# Designing a minibinder for lmo2223

The target is the UPF0342 protein lmo2223, from Listeriaceae.

Target sequence: MAVNIYDLAHDLDKGIRETPEFISLQDAYREVNENADAKAKFERFRDVQVTIQEKQMTGQEIDDETVDVAQQVAQEVQENELIVKLMEKEQAMSTIINDLNRIIMTPLQDLYNVAND

Starting binder sequence: MSLLDLLFRAANREGGSLTRLEFVKVLKFIEALKNSDDDEEKREIYEELREFLEENSEEMAEALDEYEAQQ

Modelled complex:
């Protein structure tokens, strides 16, 4: 009888999908995608985020032009109530994911942080 | 190095990344700092951002404090 860690991970996947935070996120995402104006603005903001993430991962500085575009798009998404709602639900879900990651990391943290005890 | 660069690096050291809401908030605060010409107003803007970042990441809040000290 051996523990299959990936079976446990699939159970966690199922549990996440059942949380009220995830269900709220799904509903908010659907509302954005069903509104053409909101969807277009959200996709443009996502494209800006991808650009900045690629620059960060490759060690490039984020230049002023990129920041200016990001600020323009951020203003547009901030004015859209459907997108703001979506971002709030994303934040709530992120808290849950961060908590789960912290739990998953404890075996390694315990291993490396016990030097004083 | 820009504030945004510093905050991305701080979030990455924690094994995470900026959420969209965090990203929007930071961009808004960068703009507010650019538009301010009053030192007391700037300190209030920094404190507001710090309080927001602290809720999700002490590392990002510390990076903000270091950035502010260099300005």
């Amino acid at each position: 009888m051996a523990v299959n860690i990936y079976d446990l991970a699939h159970d966690l996947d199922k549990g996440i999908r059942e949380t009220p935070e995830f269900i709220s996120l799904q509903d908010a995402y659907r509302e954005v995608n069903e509104n053409a104006d909101a969807k277009a603005k959200f996709e443009r903001f996502r494209d800006v985020q991808v650009t900045i993430q690629e620059k960060q991962m490759t060690g490039q500085e984020i230049d002023d032009e990129t920041v200016d575009v990001a600020q323009q798009v951020a203003q547009e998404v901030q004015e859209n109530e459907l997108i703001v709602k979506l971002m709030e639900k994303e934040q709530a879900m992120s808290t849950i994911i961060n908590d789960l990651n912290r739990i998953i990391m404890t075996p390694l943290q315990d291993l490396y942080n016990v030097a004083n005890d | 190095m820009s504030l945004l660069d510093l905050l991305f690096r701080a979030a990455n050291r924690e094994g995470g990344s900026l959420t969209r809401l965090e990203f929007v908030k930071v961009l808004k605060f960068i703009e507010a700092l650019k538009n301010s010409d009053d030192d007391e107003e700037k300190r209030e803007i920094y404190e507001e951002l710090r309080e927001f970042l602290e809720e999700n990441s002490e590392e990002m809040a510390e990076a903000l404090d270091e950035y502010e000290a260099q300005q």

All structures and binding effects described here are computed predictions, not measurements.

## 1. K28R

Lys28, on helix 2 of the binder, only grazes the target's Gln78. With arginine in its place, the variant scores level with the starting sequence, which remains the working design. Arg28 forms a hydrogen bond to Gln78, but a polar contact that competes with water may bring little net gain.

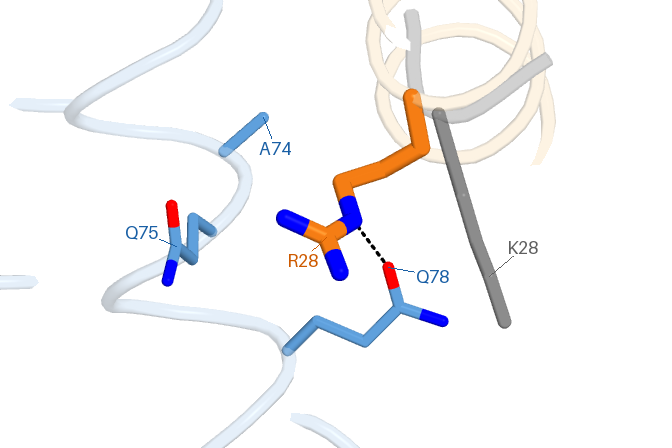
K28R, with the old side chain in gray, the new one in orange, and target residues Ala74, Gln75 and Gln78 in blue. Here and below, any dashes link polar atoms that lie close in one sampled model; the text counts only contacts that most of the models share.

## 2. S2Y and I30S

The binder's Ser2, in the opening loop, has no lasting contact with the target, and its Ile30, on helix 2, just brushes target Gln71. Replacing both leaves predicted binding about the same, and neither substitution is kept. Tyr2 finds no steady partner and Ser30 stays at the margin of Gln71, which probably explains the lack of effect.

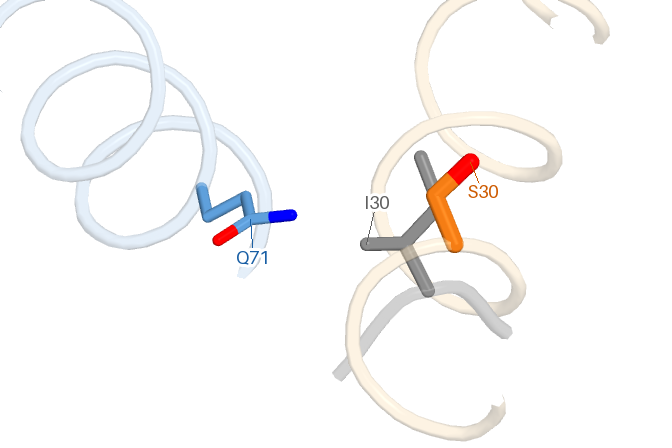
I30S beside the target's Gln71.

## 3. L27Y and K28N

Binder Leu27 lies against target Ala70, Gln71 and Ala74, with a backbone hydrogen bond to Gln71, while its neighbor Lys28 hardly reaches target Gln78. The variant comes out behind in the prediction. Tyr27 meets the same residues but loses the backbone bond, and Asn28 hydrogen-bonds to Gln78. The aromatic ring may be too bulky against this target helix, though the two substitutions cannot be judged separately.

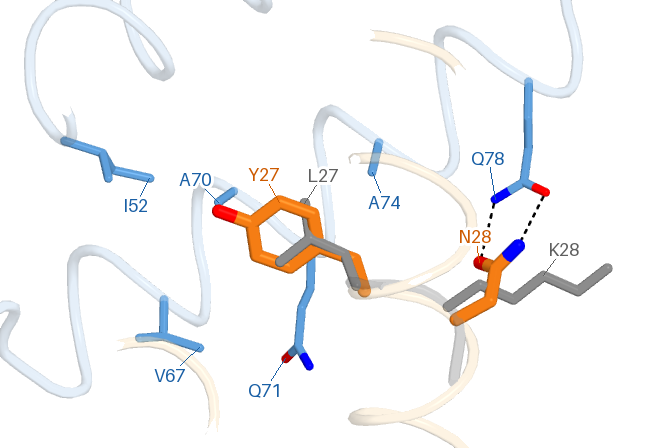
L27Y and K28N with target residues including Ala70, Gln71, Ala74 and Gln78.

## 4. F8M

Phe8, on binder helix 1, rests on the target's Ile52 and Gln56. With methionine here the modelled interface improves, and F8M enters the working design.

Met8 contacts target Gln56 and Ile62 and makes a backbone hydrogen bond to Gln56. Nearby, binder Ser2 now bonds to the backbone of target Ile62, and binder Leu4 reaches target Val67. A slimmer, nonaromatic side chain probably lets this end of the binder settle, outweighing some packing lost by its Arg20.

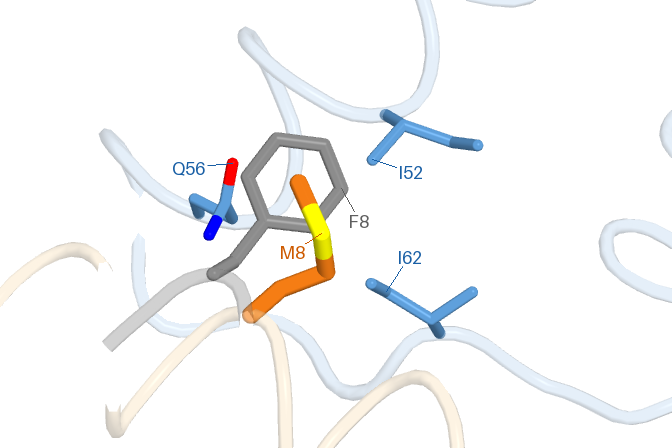
F8M among target Ile52, Gln56 and Ile62.

## 5. F23W

On binder helix 2, Phe23 sits against target Phe45, Gln49 and Ile52. The tryptophan variant is a poorer predicted binder. Trp23 keeps those partners, but the binder loses the hydrogen bonds just gained by Ser2 and Met8, along with Leu4's contact with target Val67. The larger ring may prop helix 1 away from the target.

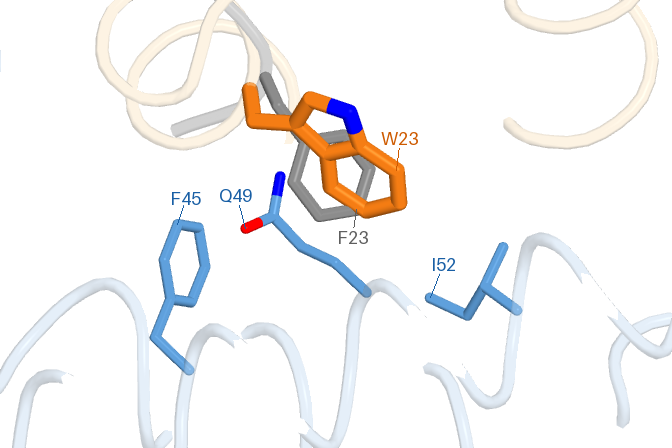
F23W against target Phe45, Gln49 and Ile52.

## 6. L21Y and E31Y

Both positions lie on binder helix 2, where Leu21 contacts target Met87, Glu88 and Gln91, and Glu31 leans on target Gln71. Predicted binding is much weaker with the two tyrosines. Tyr21 retains only Gln91, whereas Tyr31 still meets Gln71. Lost packing at position 21 is a plausible cause, but the binder's Ser2 and Leu4 also lose contacts, and neither substitution is tested alone.

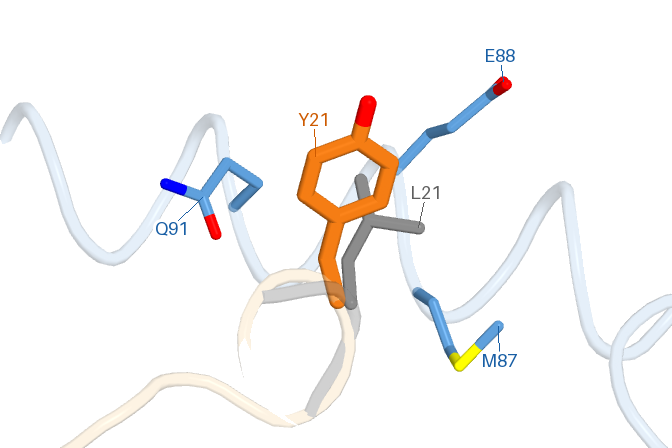
L21Y with the target's Met87, Glu88 and Gln91.

## 7. S2N

In the working design, Ser2 hydrogen-bonds to the backbone of Ile62, in a target loop. Asparagine comes out ahead in the prediction, so S2N is carried forward with F8M.

Asn2 preserves that bond and adds one to target Asp64, while binder Asp5 also gains a bond to the Ile62 backbone. An amide extends farther than serine's hydroxyl and has separate donor and acceptor groups, which likely helps it bridge the target loop and the adjoining helix.

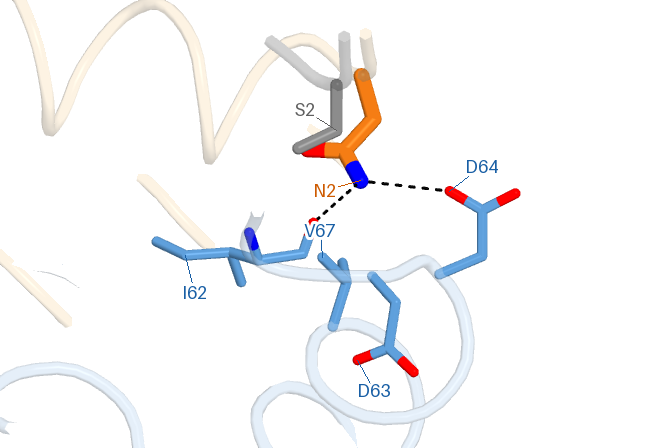
S2N near target Ile62, Asp63, Asp64 and Val67.

## 8. I30Y

The binder's Ile30 makes only glancing contact with target Gln71. With tyrosine there, the variant scores far below the working design. Tyr30 reaches target Val67, but binder Leu4 loses its place on that residue, and binder Asn2 loses its bond to target Asp64. The ring appears to crowd out the binder's N-terminal end, so its new contact may cost more than it supplies.

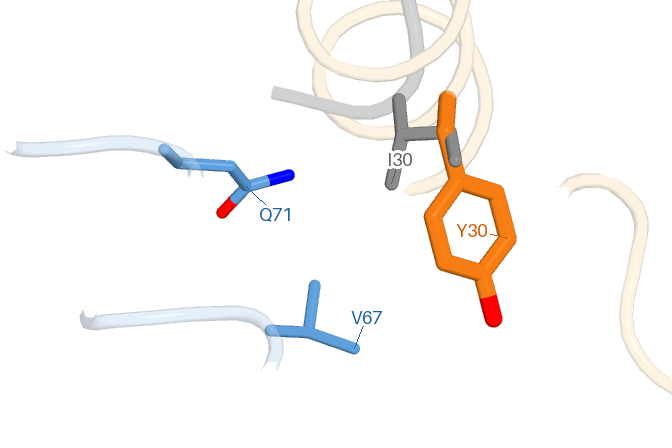
I30Y with target Val67 and Gln71.

## 9. R20I and E31F

Arg20, on binder helix 2, runs along target Phe42, Phe45, Gln49 and Met87, hydrogen-bonding to Gln49 and forming a salt bridge with target Glu90. Binder Glu31 touches target Gln71. When both are replaced, the modelled interface deteriorates sharply.

Ile20 keeps the hydrophobic partners and meets Glu90 through packing and a backbone hydrogen bond, but the salt bridge and the Gln49 contacts are gone. Phe31 still touches Gln71. Losing arginine's polar tip is the likelier cause, although E31F may contribute.

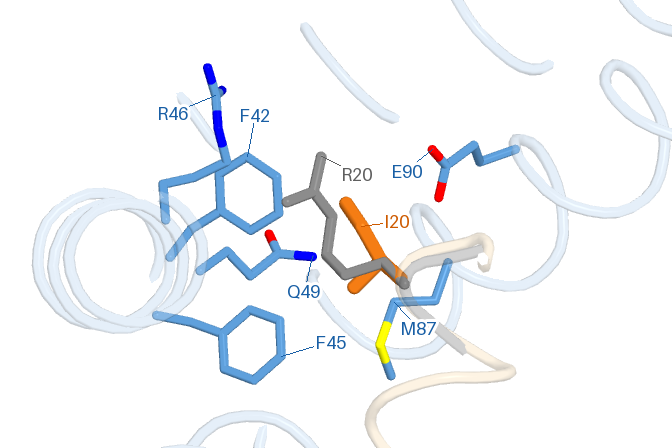
R20I among target residues including Phe42, Phe45, Gln49, Met87 and Glu90.

## 10. E31D

This substitution shortens binder Glu31, which rests on target Gln71, without altering its charge. The prediction is essentially unchanged, and glutamate stays. Asp31 also reaches Gln71, suggesting that this contact does not depend on the extra methylene group.

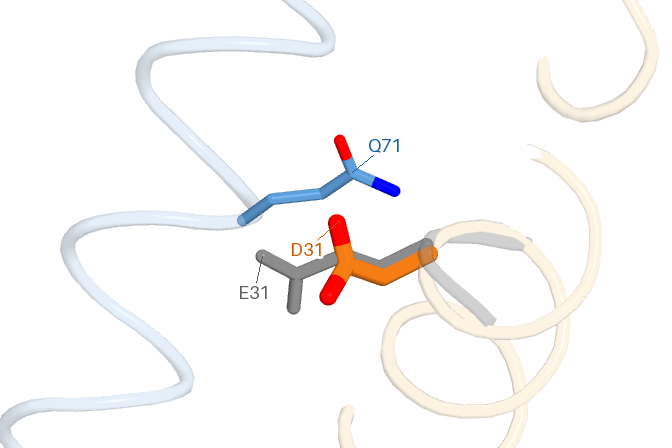
E31D next to target Gln71.

## 11. R20V

Here binder Arg20 is replaced alone, at its site among target Phe42, Phe45, Gln49, Met87 and Glu90. The result is a far poorer predicted binder. Val20 touches only Phe45 and Met87, with neither the hydrogen bond nor the salt bridge, and the binder's Asp5 and Val24 lose contacts too. The site seems to need a long side chain that can cross the hydrophobic surface and reach polar partners beyond it.

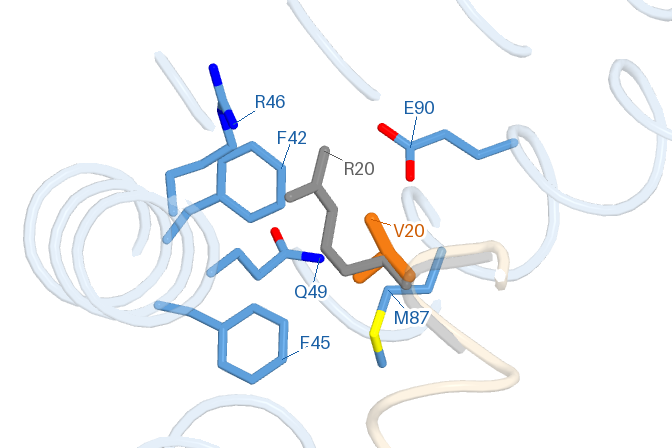
R20V with target Phe42, Phe45, Arg46, Gln49, Met87 and Glu90.

## 12. L27Y and K28V

Binder Leu27 occupies the patch formed by target Ala70, Gln71 and Ala74, and binder Lys28 now lies against target Gln78. This pair of substitutions comes out far behind in the prediction.

The binder docks differently: Tyr27 moves to target Ile52, Gln56 and Ile62, and Val28 takes over Ala70 and Gln71. Both variants containing Tyr27 fare worse, which suggests that the ring fits the leucine's site badly, though each also alters position 28.

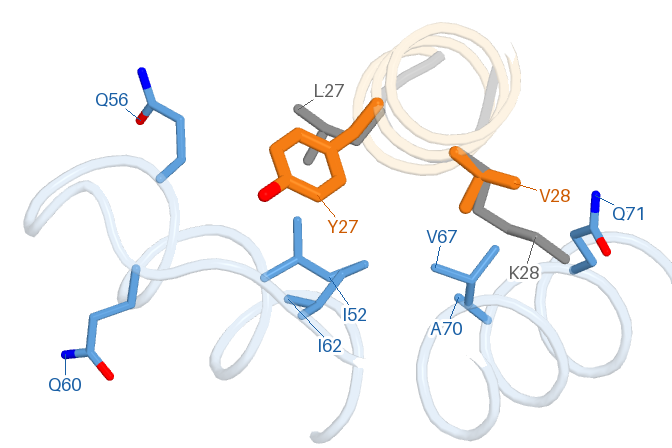
L27Y and K28V, with the old binder laid onto the new pose, near target Ile52, Gln56, Ile62, Ala70 and Gln71.

## 13. L21E

The binder's Leu21 nestles against target Met87, Glu88 and Gln91. Glutamate here scores far below the working design. The prediction yields no reliable placement of the binder, so no new contacts can be described. On chemical grounds, a carboxylate would be costly to bury against Met87 and could be repelled by Glu88.

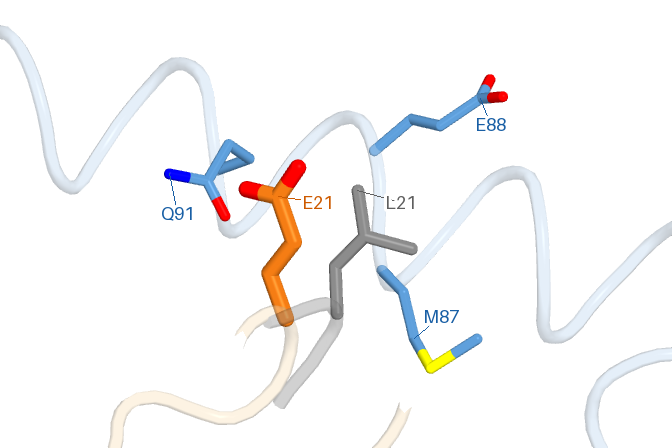
L21E, with the variant laid onto the earlier design's pose, beside target Met87, Glu88 and Gln91.

## 14. T19Y

Thr19, in the binder loop just before helix 2, both touches and hydrogen-bonds to target Gln91. Tyrosine makes predicted binding much weaker. Tyr19 lies against target Ser94 instead, and the binder's Leu21 and Glu22 also lose their packing against Gln91. A small polar residue here probably keeps the whole start of the helix close to that glutamine.

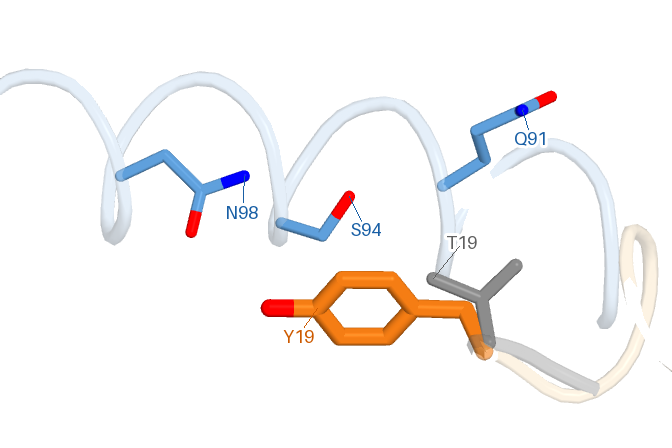
T19Y with target Gln91, Ser94 and Asn98.

## 15. E22Q

Glu22, on binder helix 2, also lies against target Gln91 and hydrogen-bonds to it. Its neutral counterpart scores about the same and is not adopted. Gln22 keeps the packing without the bond, so neither that bond nor the negative charge appears essential.

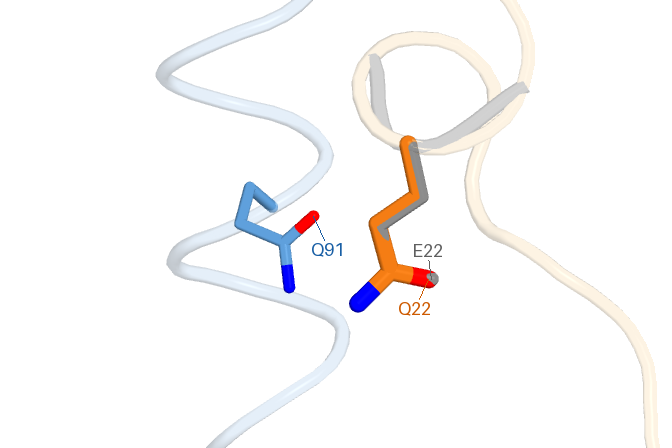
E22Q beside the target's Gln91.

## 16. T19D and R20E

Binder Thr19 bonds to target Gln91, while binder Arg20 spans the target's Phe42, Phe45 and Met87 to reach Gln49 and Glu90. With both positions acidic, the modelled interface deteriorates.

Asp19 still bonds to Gln91, although binder Glu22 loses hold of it. Glu20 keeps the hydrophobic contacts and forms a salt bridge with target Arg46, but sits near the like charge of Glu90. Its length and new partner may explain why the setback is milder than with valine, though the share due to T19D is unknown.

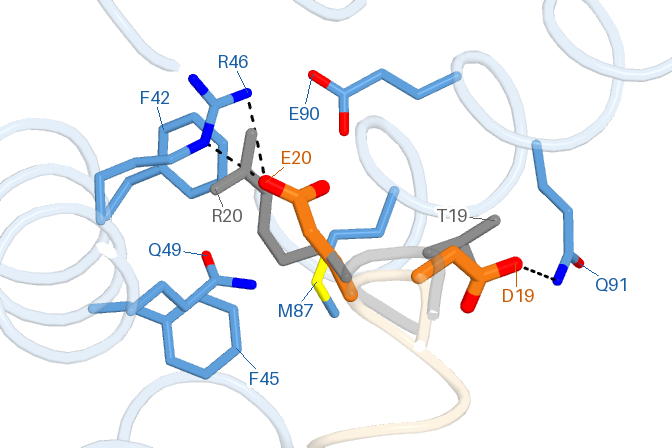
T19D and R20E with target residues including Phe45, Arg46, Glu90 and Gln91.

## 17. M8L and K28L

Binder Met8 contacts target Gln56 and Ile62, with a backbone hydrogen bond to Gln56, and binder Lys28 touches only target Gln78. The variant with two leucines is a better predicted binder, and both join the working design.

Leu8 keeps only the packing against Gln56, while Leu28 spreads over target Ala74, Gln75 and Gln78. Leucine plausibly suits the alanine methyl group and the nonpolar stems of the glutamines. The contacts point toward position 28, but no variant isolates either substitution.

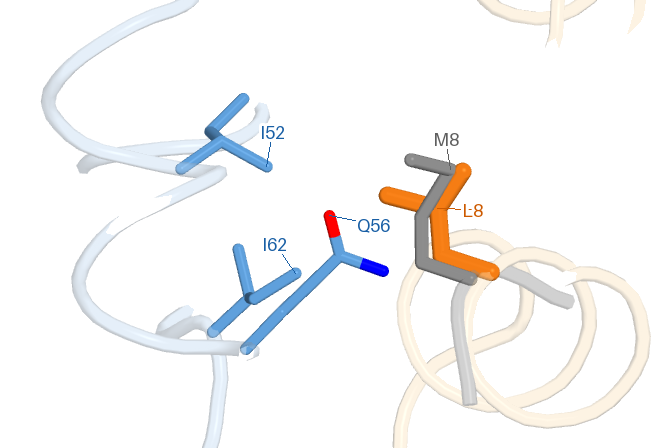
M8L near target Ile52, Gln56 and Ile62.

## 18. L4F

Leu4, on binder helix 1, rests on target Val67. Predicted binding holds steady with phenylalanine, so leucine is retained. Phe4 reaches target Ile52 and Ile62 as well as Val67, and the contacts do not explain why this broader packing brings no gain.

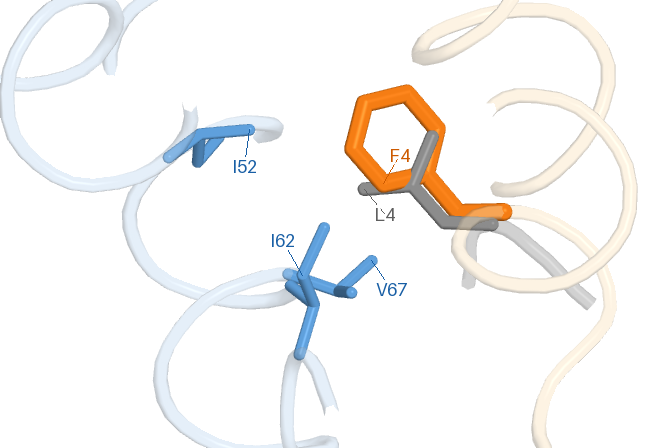
L4F among target Ile52, Ile62 and Val67.

## The final design

The best design overall carries S2N, F8L (by way of methionine) and K28L. It scores far above the starting sequence, and its interface is predicted with confidence.

Final binder sequence: MNLLDLLLRAANREGGSLTRLEFVKVLLFIEALKNSDDDEEKREIYEELREFLEENSEEMAEALDEYEAQQ

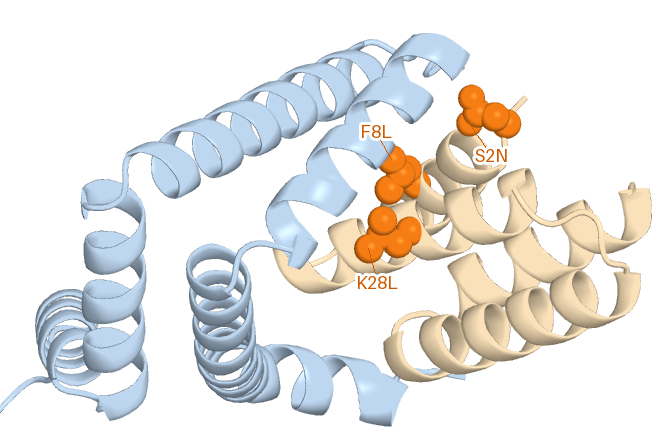
The final complex, with the target in pale blue, the binder in pale orange, and side chains that differ from the start as orange spheres.

## What this target wants from a binder

The predictions favor an interface carried by binder helix 2 and the loop residue leading into it. Arginine is the preferred residue among those tried at position 20, where its stem covers target Phe42, Phe45 and Met87 and its tip reaches Gln49 and Glu90. On either side, the models favor a small hydrogen-bonding residue such as threonine at 19, facing target Gln91, and leucine at 21. Farther along, the binder's Phe23, Val24, Leu27 and Leu28 form a hydrophobic face, and its Lys34 pairs with target Asp68, although positions 24 and 34 are untested.

The binder's N-terminal end supplies a second hold, around target Gln56, Ile62 and Asp64. Here the predictions favor asparagine at position 2 and a nonaromatic hydrophobic residue at 8. Conservative substitutions at binder positions 4, 22 and 31 make little difference.

The predictions argue against short, branched residues at binder position 20, a negative charge at 21, tryptophan at 23 and tyrosine at 19 or 30. Tyrosine at 21 or 27 is also suspect, on the evidence of paired substitutions. Along helix 2, the models favor side chains that fit their own site without disturbing the contacts around them.